A glutamate on one of the target's strands sat in the middle of this site, where the framework and CDR3 of a nanobody (VHH) met. The target was a bacterial mRNA interferase toxin of the RelE/StbE family, from a type II toxin-antitoxin system.

Target sequence: MVLYKTPSFIRAAKQLIKKNPYISNDFKNTLEKLAEDPFDAQLKTHKLKGRLFGSYACSVNYEIRIIFQLIKDDDKREKIILFEGIGTHDNVY

Starting nanobody: QVQLQESGGGLVQAGGSLRLSCAASGTTLSDYDVGWYRQAPGKEREFVATISTDGSTLYADSVKGRFTISRDNAKNTVYLQMNSLKPEDTAVYYCAVFPDTASGYPYWGQGTQVTVSS

Co-folded model of the target and the binder:
Amino acid sequence: MVLYKTPSFIRAAKQLIKKNPYISNDFKNTLEKLAEDPFDAQLKTHKLKGRLFGSYACSVNYEIRIIFQLIKDDDKREKIILFEGIGTHDNVY
Amino acid sequence: QVQLQESGGGLVQAGGSLRLSCAASGTTLSDYDVGWYRQAPGKEREFVATISTDGSTLYADSVKGRFTISRDNAKNTVYLQMNSLKPEDTAVYYCAVFPDTASGYPYWGQGTQVTVSS
């Protein structure tokens, strides 16, 4: 999987980690797992409903979620993870 | 408050062209990554294109070579130029602003209908 980290996503993640340094390792591990298999059981990946129908959420920890879409790139024979946001459980749901 | 308004949709013959516009109030679009998504009835919302603040772009395979995303910072507007339109491009097209804070999910517009007849 190719991680497509937009500048907006990177800025949001850096701000969150600056305020909550204790999640830094969990965040790094989450990105590594996403790159290997976005449906790894430890990620608890699930489809979102309503206005985010078509997007997925996965868990960084019990509070923090990453929202993304899976995009196919047939030209490069790759699957891309497009990050759409990061936030708390209450912000996502 | 960020508000997004898409425009430029309509009915067009297959092979034709349309340009969609996404205008914003309450924010400066050049500060954010912006995307276009589309949703046909009964289907999941599908990624179409994104333009990052550094000018880099990403397109869905289904639209590569036919659609171009661009922005005009002076007009606070993002565009989607759609060429060589096909019936399968028929959908409501949504502009999305990706947050640069831990707010959870993108800000979405109301959408504009594009209908491509054969």

That glutamate was Glu84; numbering runs sequentially along each chain and follows no antibody scheme. All structures and binding effects here were predicted by computation, and none was measured. Each trial was compared with its parent, the best design up to that point.

## Trial 1: Pro106→Ser

Pro106→Ser in CDR3 was predicted to be strongly deleterious. The proline had rested against the target's Glu84, and the serine variant could not be placed reliably on the target. Proline restricts the backbone, so the more flexible serine may have loosened the loop as well as giving up the ring's packing.

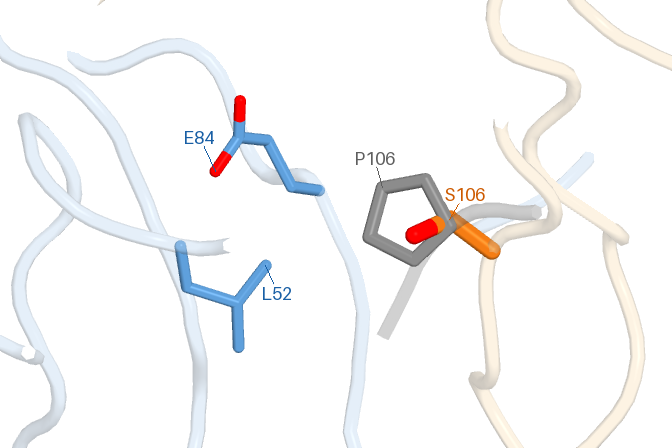
Pro106→Ser overlaid on the parent's pose, with the old side chain gray, the new one orange, and target residues Leu52 and Glu84 blue. The close-ups each come from a single predicted structure, whose polar contacts are dashed; the text goes by what most predictions agree on, which may be fewer bonds.

## Trial 2: Ser103→Pro

With Ser103→Pro in CDR3, predicted binding was greatly reduced. The serine's main chain had hydrogen-bonded to that of the target's Ile86, and no convincing complex emerged for the mutant. Proline lacks an amide hydrogen and allows few backbone angles, so it probably fitted poorly alongside a target strand.

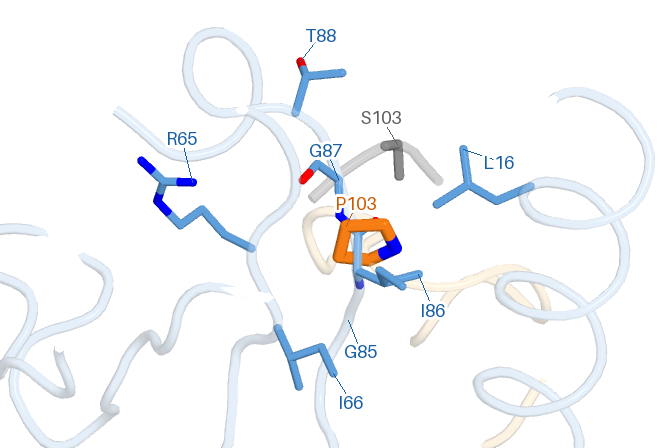
Ser103→Pro overlaid on the parent's pose, near target residues Leu16, Gly85, Ile86 and Gly87.

## Trial 3: Gly104→Asp

The calculation strongly disfavored Gly104→Asp. This CDR3 glycine had also paired with the backbone of the target's Ile86, whereas the aspartate variant had no dependable binding mode. Such a close approach likely left little room for a side chain, especially a charged one that is costly to bury.

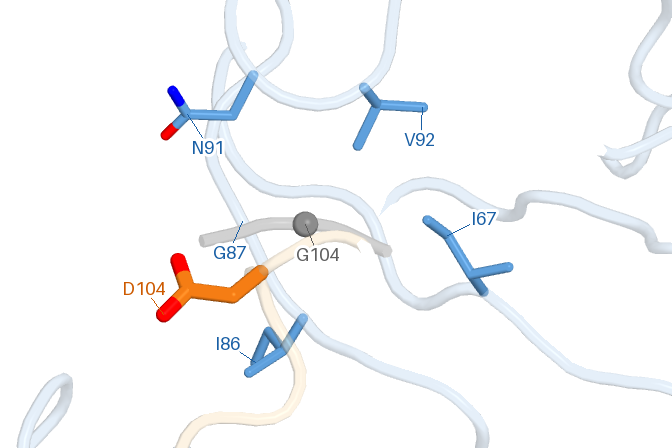
Gly104→Asp overlaid on the parent's pose, near target residues Ile67, Ile86 and Asn91.

## Trial 4: Ala102→Asn

Ala102→Asn in CDR3 was predicted to impair binding. Alanine had nestled against the target's Leu16 and Ile86. Asparagine kept Leu16 and made a backbone hydrogen bond to the target's Asn91, but lost Ile86. Elsewhere, binder Leu58 reached target Ile80, while binder Trp108 left target Leu52. A polar amide was probably a poorer match for this aliphatic patch than a methyl group.

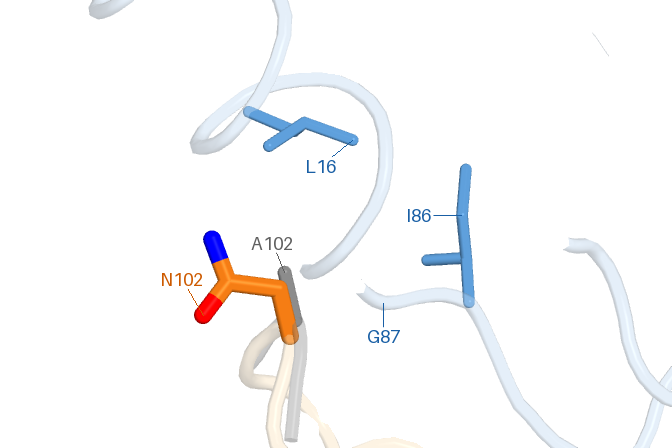
Ala102→Asn with target residues Leu16, Ile86 and Gly87.

## Trial 5: Thr57→Arg and Phe98→Ile

Together, Thr57→Arg in CDR2 and Phe98→Ile in CDR3 gave much lower predicted affinity. Thr57 had only grazed the target's Tyr4, and Phe98 its Ser8 and Glu84, yet the double mutant could not be positioned with confidence. Those light contacts did not explain the loss, and neither mutation could be singled out.

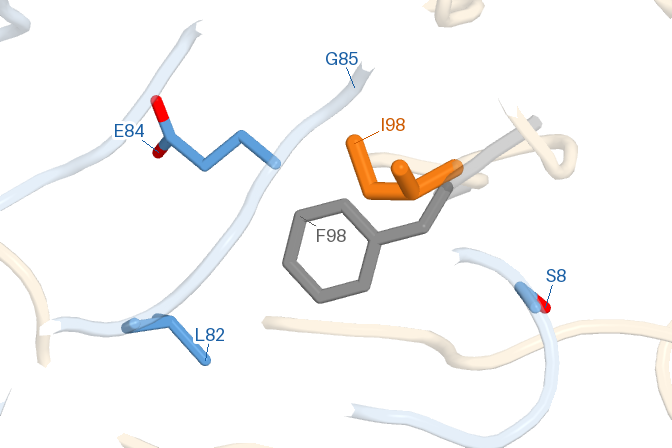
Phe98→Ile overlaid on the parent's pose, near target residues Ser8, Leu82 and Glu84.

## Trial 6: Leu58→Ser and Ser103→Asn

Pairing Leu58→Ser in CDR2 with Ser103→Asn in CDR3 was predicted to be highly deleterious. Leu58 had leaned on the target's Tyr4, and Ser103 had bonded to its Ile86 backbone. The variant's placement was uncertain. Lost hydrophobic cover on the tyrosine, crowding beside the strand, or both could have been responsible.

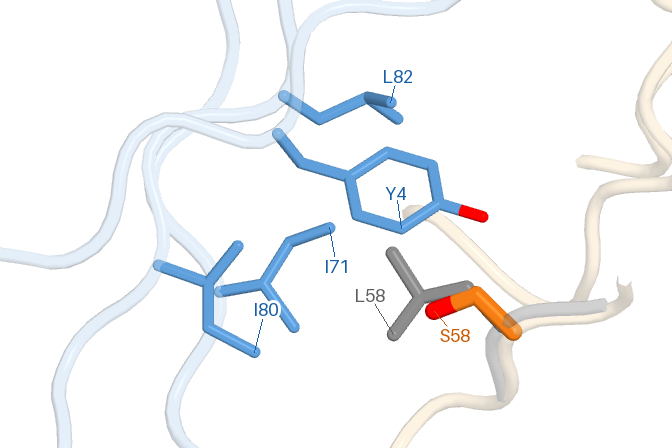
Leu58→Ser overlaid on the parent's pose, near target residues Tyr4, Ile71, Ile80 and Leu82.

## Trial 7: Ser52→Leu

Ser52→Leu in CDR2 sharply reduced predicted binding. The small serine had fitted against the target's Pro7, and leucine yielded no trustworthy complex. Although leucine suits a proline ring chemically, the gap was probably too narrow for it.

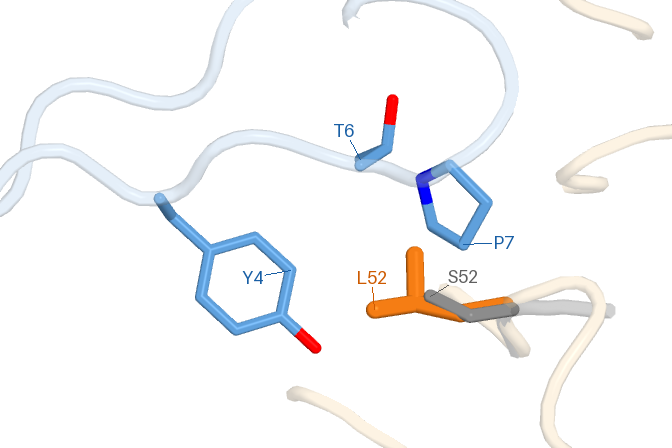
Ser52→Leu overlaid on the parent's pose, near target residues Tyr4, Thr6 and Pro7.

## Trial 8: Ser56→Arg

Ser56→Arg in CDR2 was predicted to improve binding, and this variant became the parent. Serine had hardly reached the target's Tyr4, whereas arginine lay against it and hydrogen-bonded to the backbone of the target's Lys5. Binder Asp54 also settled onto target Pro7, although binder Trp108 lost target Leu52. Arginine's length plausibly let it cover an aromatic ring while offering a donor to a nearby carbonyl.

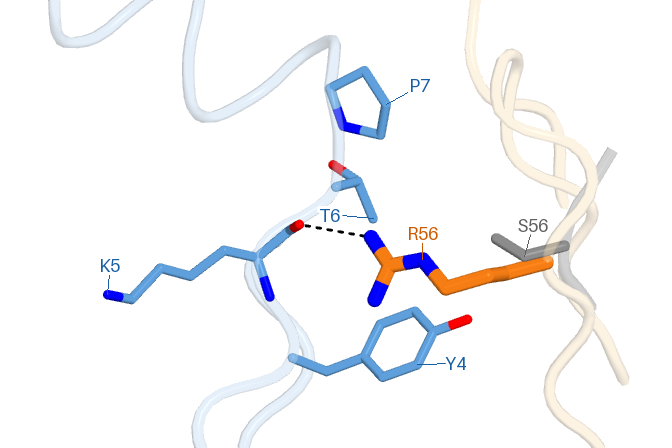
Ser56→Arg with target residues Tyr4, Lys5, Thr6 and Pro7.

## Trial 9: Asp33→Asn

Predicted affinity was far lower with Asp33→Asn in CDR1. The aspartate had sat against the target's Thr6 and Ser8, hydrogen-bonding to both and to the Ser8 backbone. Asparagine gave no reliable pose despite its similar shape. The charge probably mattered, since a carboxylate is well suited to the hydroxyls and free backbone amides at the start of a helix.

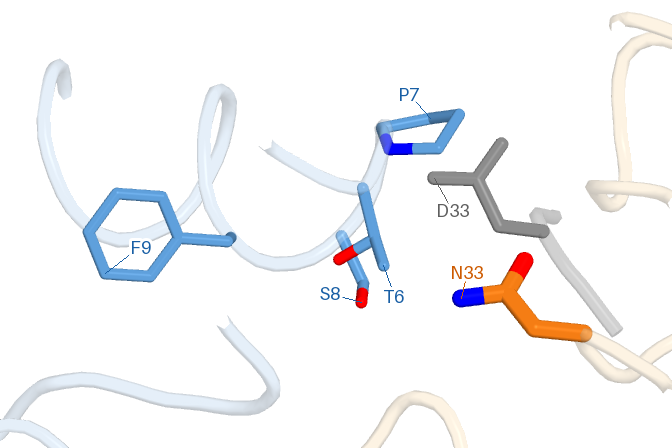
Asp33→Asn with target residues Thr6, Pro7, Ser8 and Phe9.

## Trial 10: Thr101→Ser

Thr101→Ser in CDR3 was predicted to be neutral, so the parent was retained. Either residue only brushed the target's Ala12, Gln15 and Ile86, suggesting that the threonine methyl added little. The backbone hydrogen bond from binder Ser103 to target Ile86 disappeared without evident cost, so losing that bond alone probably did not explain trial 2.

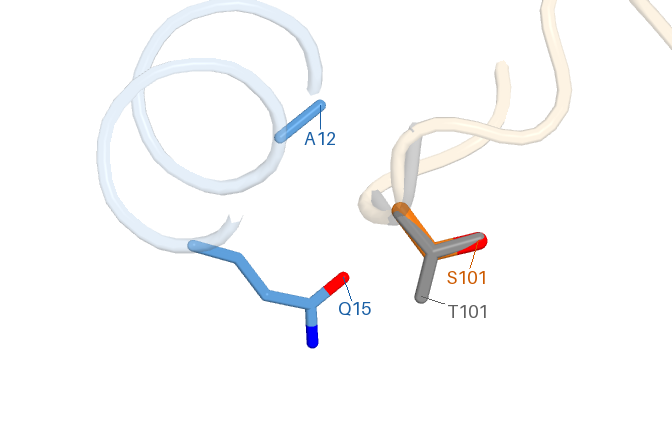
Thr101→Ser with target residues Ala12 and Gln15.

## Trial 11: Thr50→Ala

Thr50→Ala in CDR2 was heavily disfavored by the calculation. Threonine had made marginal contact with the target's Tyr4, but alanine was modelled against Phe53, in a different part of the target. Binder Asp54 lost target Pro7, and binder Ser103 lost its bond to target Ile86. The change of partner suggested that the nanobody had shifted, so Thr50 may have supported the original arrangement indirectly.

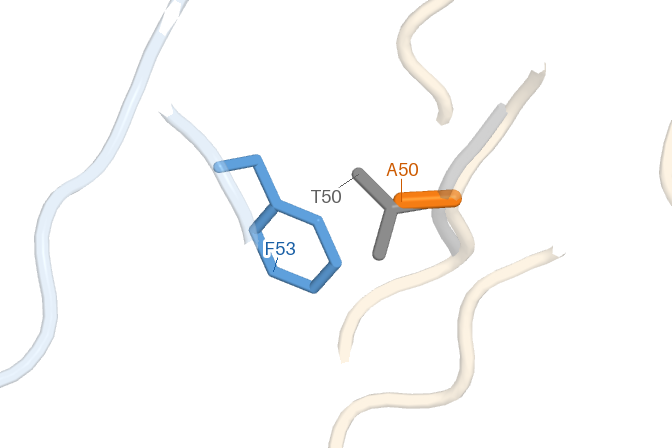
Thr50→Ala near target residue Phe53, with the parent overlaid on the variant's pose.

## Trial 12: Arg56→Ser and Gly104→Tyr

Arg56→Ser combined with Gly104→Tyr was predicted to impair binding severely. Arg56 had engaged the target's Tyr4 and Lys5, and Gly104 its Ile86 backbone; the variant found no well-defined placement. Because restoring Ser56 made this simply the starting design plus Tyr104, the tyrosine was the likely reason the pose was lost. As with aspartate, there seemed to be no space for it.

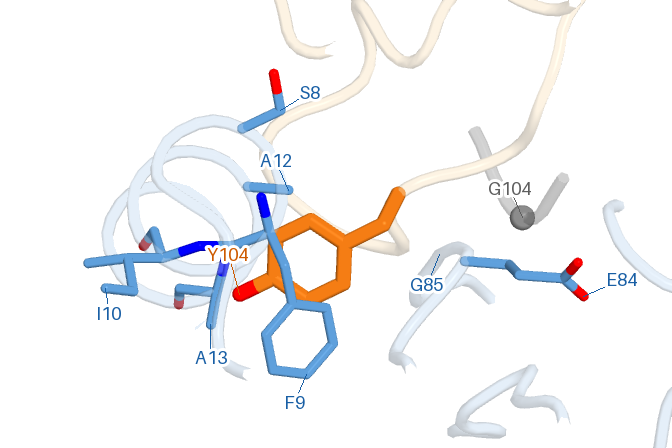
Gly104→Tyr overlaid on the parent's pose, near target residues Phe9, Ala12, Glu84 and Gly85.

## Trial 13: Tyr105→Pro

The calculation favored Tyr105→Pro in CDR3, and it was carried forward with Arg56. In the parent, tyrosine had hydrogen-bonded to the target's Arg51 and lain against Arg51 and Leu52. Proline gave up Arg51, kept Leu52 and added the target's Ile67, while binder Lys64 gained a salt bridge to target Asp75. A compact nonpolar residue apparently suited this aliphatic patch better than a bulky phenol.

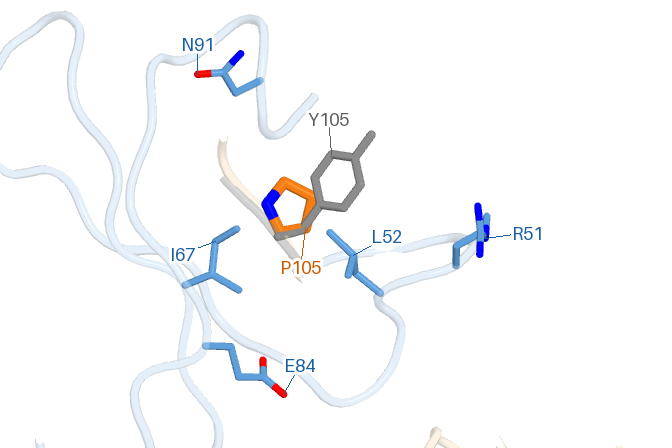
Tyr105→Pro with target residues Arg51, Leu52 and Ile67.

## Trial 14: Asp31→Gln

Asp31→Gln in CDR1 left predicted binding essentially unchanged and was not kept. Both residues hydrogen-bonded to the target's Arg11 through their own backbone. That contact did not use the side chain, which probably explained why removing a negative charge made so little difference.

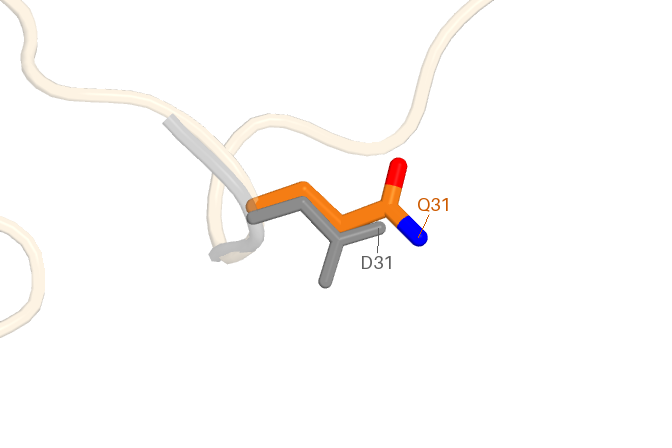
Asp31→Gln, with no target residue near enough to be drawn.

## Trial 15: Pro99→Leu

Pro99→Leu in CDR3 was predicted to be strongly deleterious. Proline had skimmed the target's Ser8, Phe9, Ala12 and Glu84, while leucine retained only a faint contact with Ser8. Binder Asp100 and Thr101 lost their packing on target Ser8 and Gln15, respectively, although binder Pro105 picked up target Val92. Changes spreading along the loop suggested that Pro99 had helped set its shape.

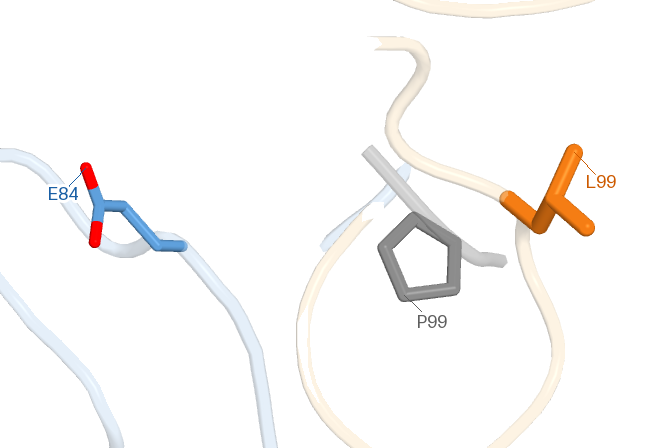
Pro99→Leu with target residue Glu84.

## Trial 16: Tyr32→Arg and Phe98→Tyr

Predicted affinity was higher with Tyr32→Arg in CDR1 and Phe98→Tyr in CDR3, and both entered the parent. Tyr32 had lightly touched the target's Ser8 and Arg11, whereas Arg32 made no lasting target contact. Position 98 exchanged a backbone hydrogen bond to target Ser8 for packing against Glu84.

Binder Ala102 gained a backbone hydrogen bond to target Gln15 but left Ile86, and binder Asp33 lost the bond from its own backbone to target Ser8. A phenol may have made a better neighbor for Glu84 than a plain phenyl ring, but neither mutation was tried alone, so the gain belonged to the pair.

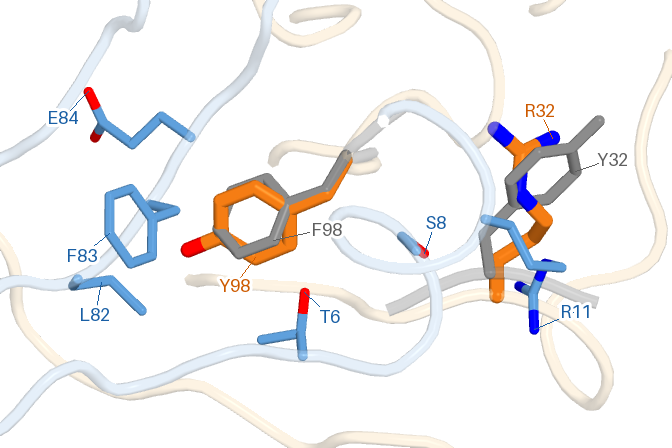
Phe98→Tyr and Tyr32→Arg with target residues Ser8, Arg11, Leu82 and Glu84.

## Trial 17: Leu58→Val and Ser103→Tyr

With Leu58→Val and Ser103→Tyr, predicted binding was greatly reduced. The shorter valine still met the target's Tyr4 but no longer reached Ile80. Tyr103 lost the backbone pairing with target Ile86 and only glanced off Ile86 and Asn91. Binder Tyr37 also lost its packing on target Glu84, and binder Phe47 and Arg56 their hydrogen bonds to target Gln69 and Lys5. Either mutation, or both, could have unsettled the interface.

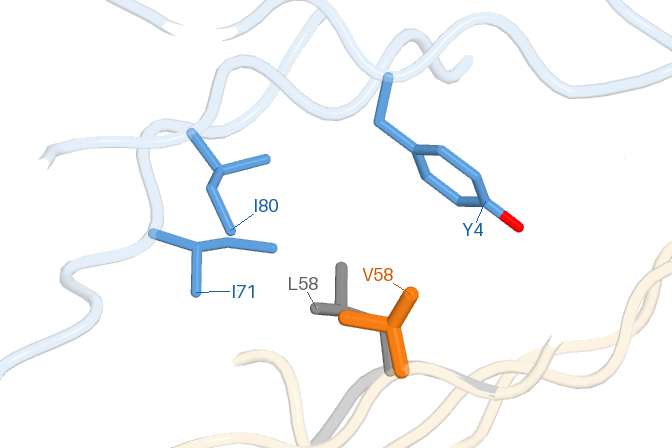
Leu58→Val with target residues Tyr4, Ile71 and Ile80.

## Trial 18: Pro105→Ala

Pro105→Ala was predicted to be neutral, and proline stayed in the parent. Alanine held on to the target's Leu52 but lost Ile67. Neither that contact nor the rigid ring therefore seemed essential, and the gain in trial 13 may have come mostly from replacing tyrosine with something small.

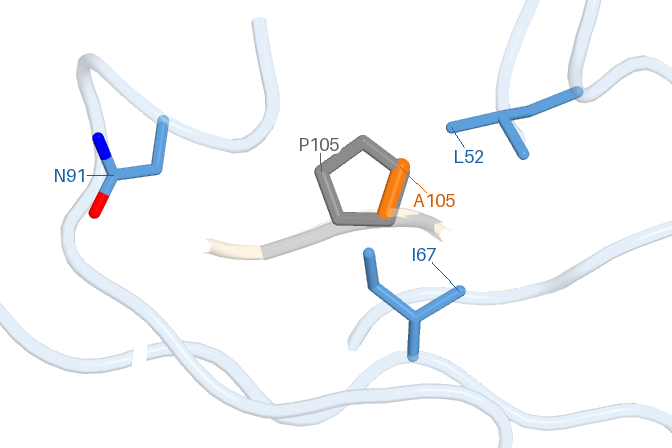
Pro105→Ala with target residues Leu52, Ile67 and Asn91.

## Trial 19: Pro106→Arg

Pro106→Arg was disfavored by the calculation. Arginine preserved the packing on the target's Glu84 and added a salt bridge to it. Binder Phe47, Leu58 and Ser103 gained contacts with target Gln69, Leu82 and Thr88, respectively. However, binder Asp33 and Tyr37 lost packing on target Thr6 and Glu84, and binder Arg45 lost a backbone hydrogen bond to target Gln69. As with serine, removing proline may have altered the loop, at a cost the new ion pair did not repay.

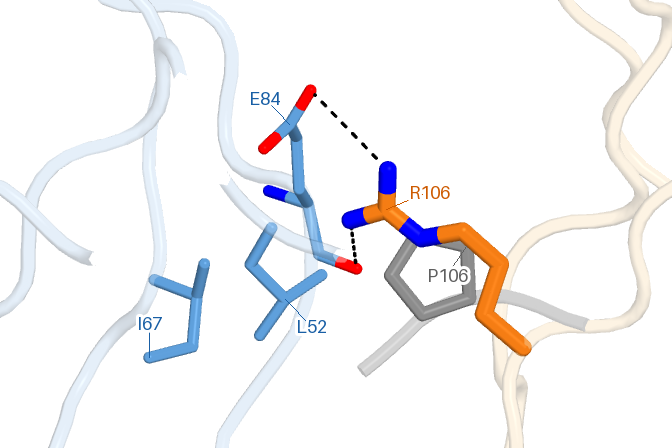
Pro106→Arg with target residues Leu52, Ile67 and Glu84.

## The resulting design

The best design came from trial 16 and carried Tyr32→Arg, Ser56→Arg, Phe98→Tyr and Tyr105→Pro. Its predicted binding was much improved over the start, and its interface was modelled with confidence.

Final sequence: QVQLQESGGGLVQAGGSLRLSCAASGTTLSDRDVGWYRQAPGKEREFVATISTDGRTLYADSVKGRFTISRDNAKNTVYLQMNSLKPEDTAVYYCAVYPDTASGPPYWGQGTQVTVSS

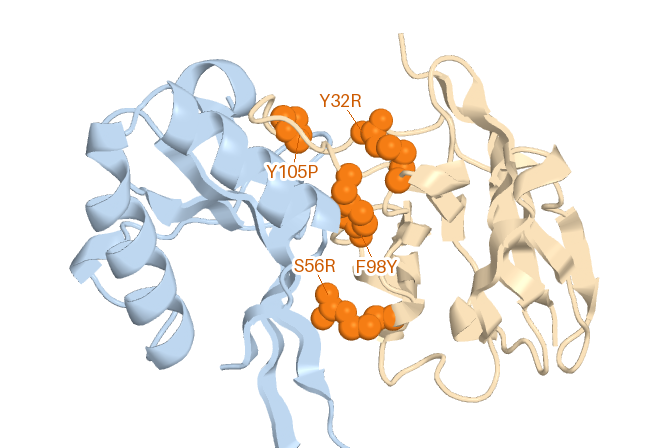
The whole final complex, with the target pale blue, the binder pale orange, and side chains that differ from the start as orange spheres.

## What the predictions favored

Along the target's strand from Glu84 to Gly87, the predictions favored a compact CDR3. That meant alanine at binder position 102, Ser103 and Gly104 pairing with the target's Ile86 backbone, and proline or alanine at 105 against target Leu52. Prolines were preferred at 99 and 106, probably for loop shape. Binder Tyr98 lay against Glu84 and was favored together with Arg32.

Near the target's N-terminus, they favored a carboxylate at binder position 33 for Thr6 and Ser8, a small residue at 52 beside Pro7, and arginine at 56 for Tyr4 and the Lys5 backbone. Threonine was preferred at 50. Binder Leu58 spanned target Tyr4 and Ile80, though it was never changed alone.

Other modelled contacts went untested: binder Tyr37 with target Glu84, binder Arg45 with the target's Arg51 and Phe53 backbone, binder Phe47 with target Ile71 and Leu82, and salt bridges from binder Glu44, Lys64 and Asp100 to target Lys47, Asp73 and Arg11.

Binder positions 31 and 101 tolerated the mild changes tried. The predictions argued against adding bulk at 52 or 102 to 104, neutralizing Asp33, and replacing Pro99 or Pro106, even in exchange for a salt bridge.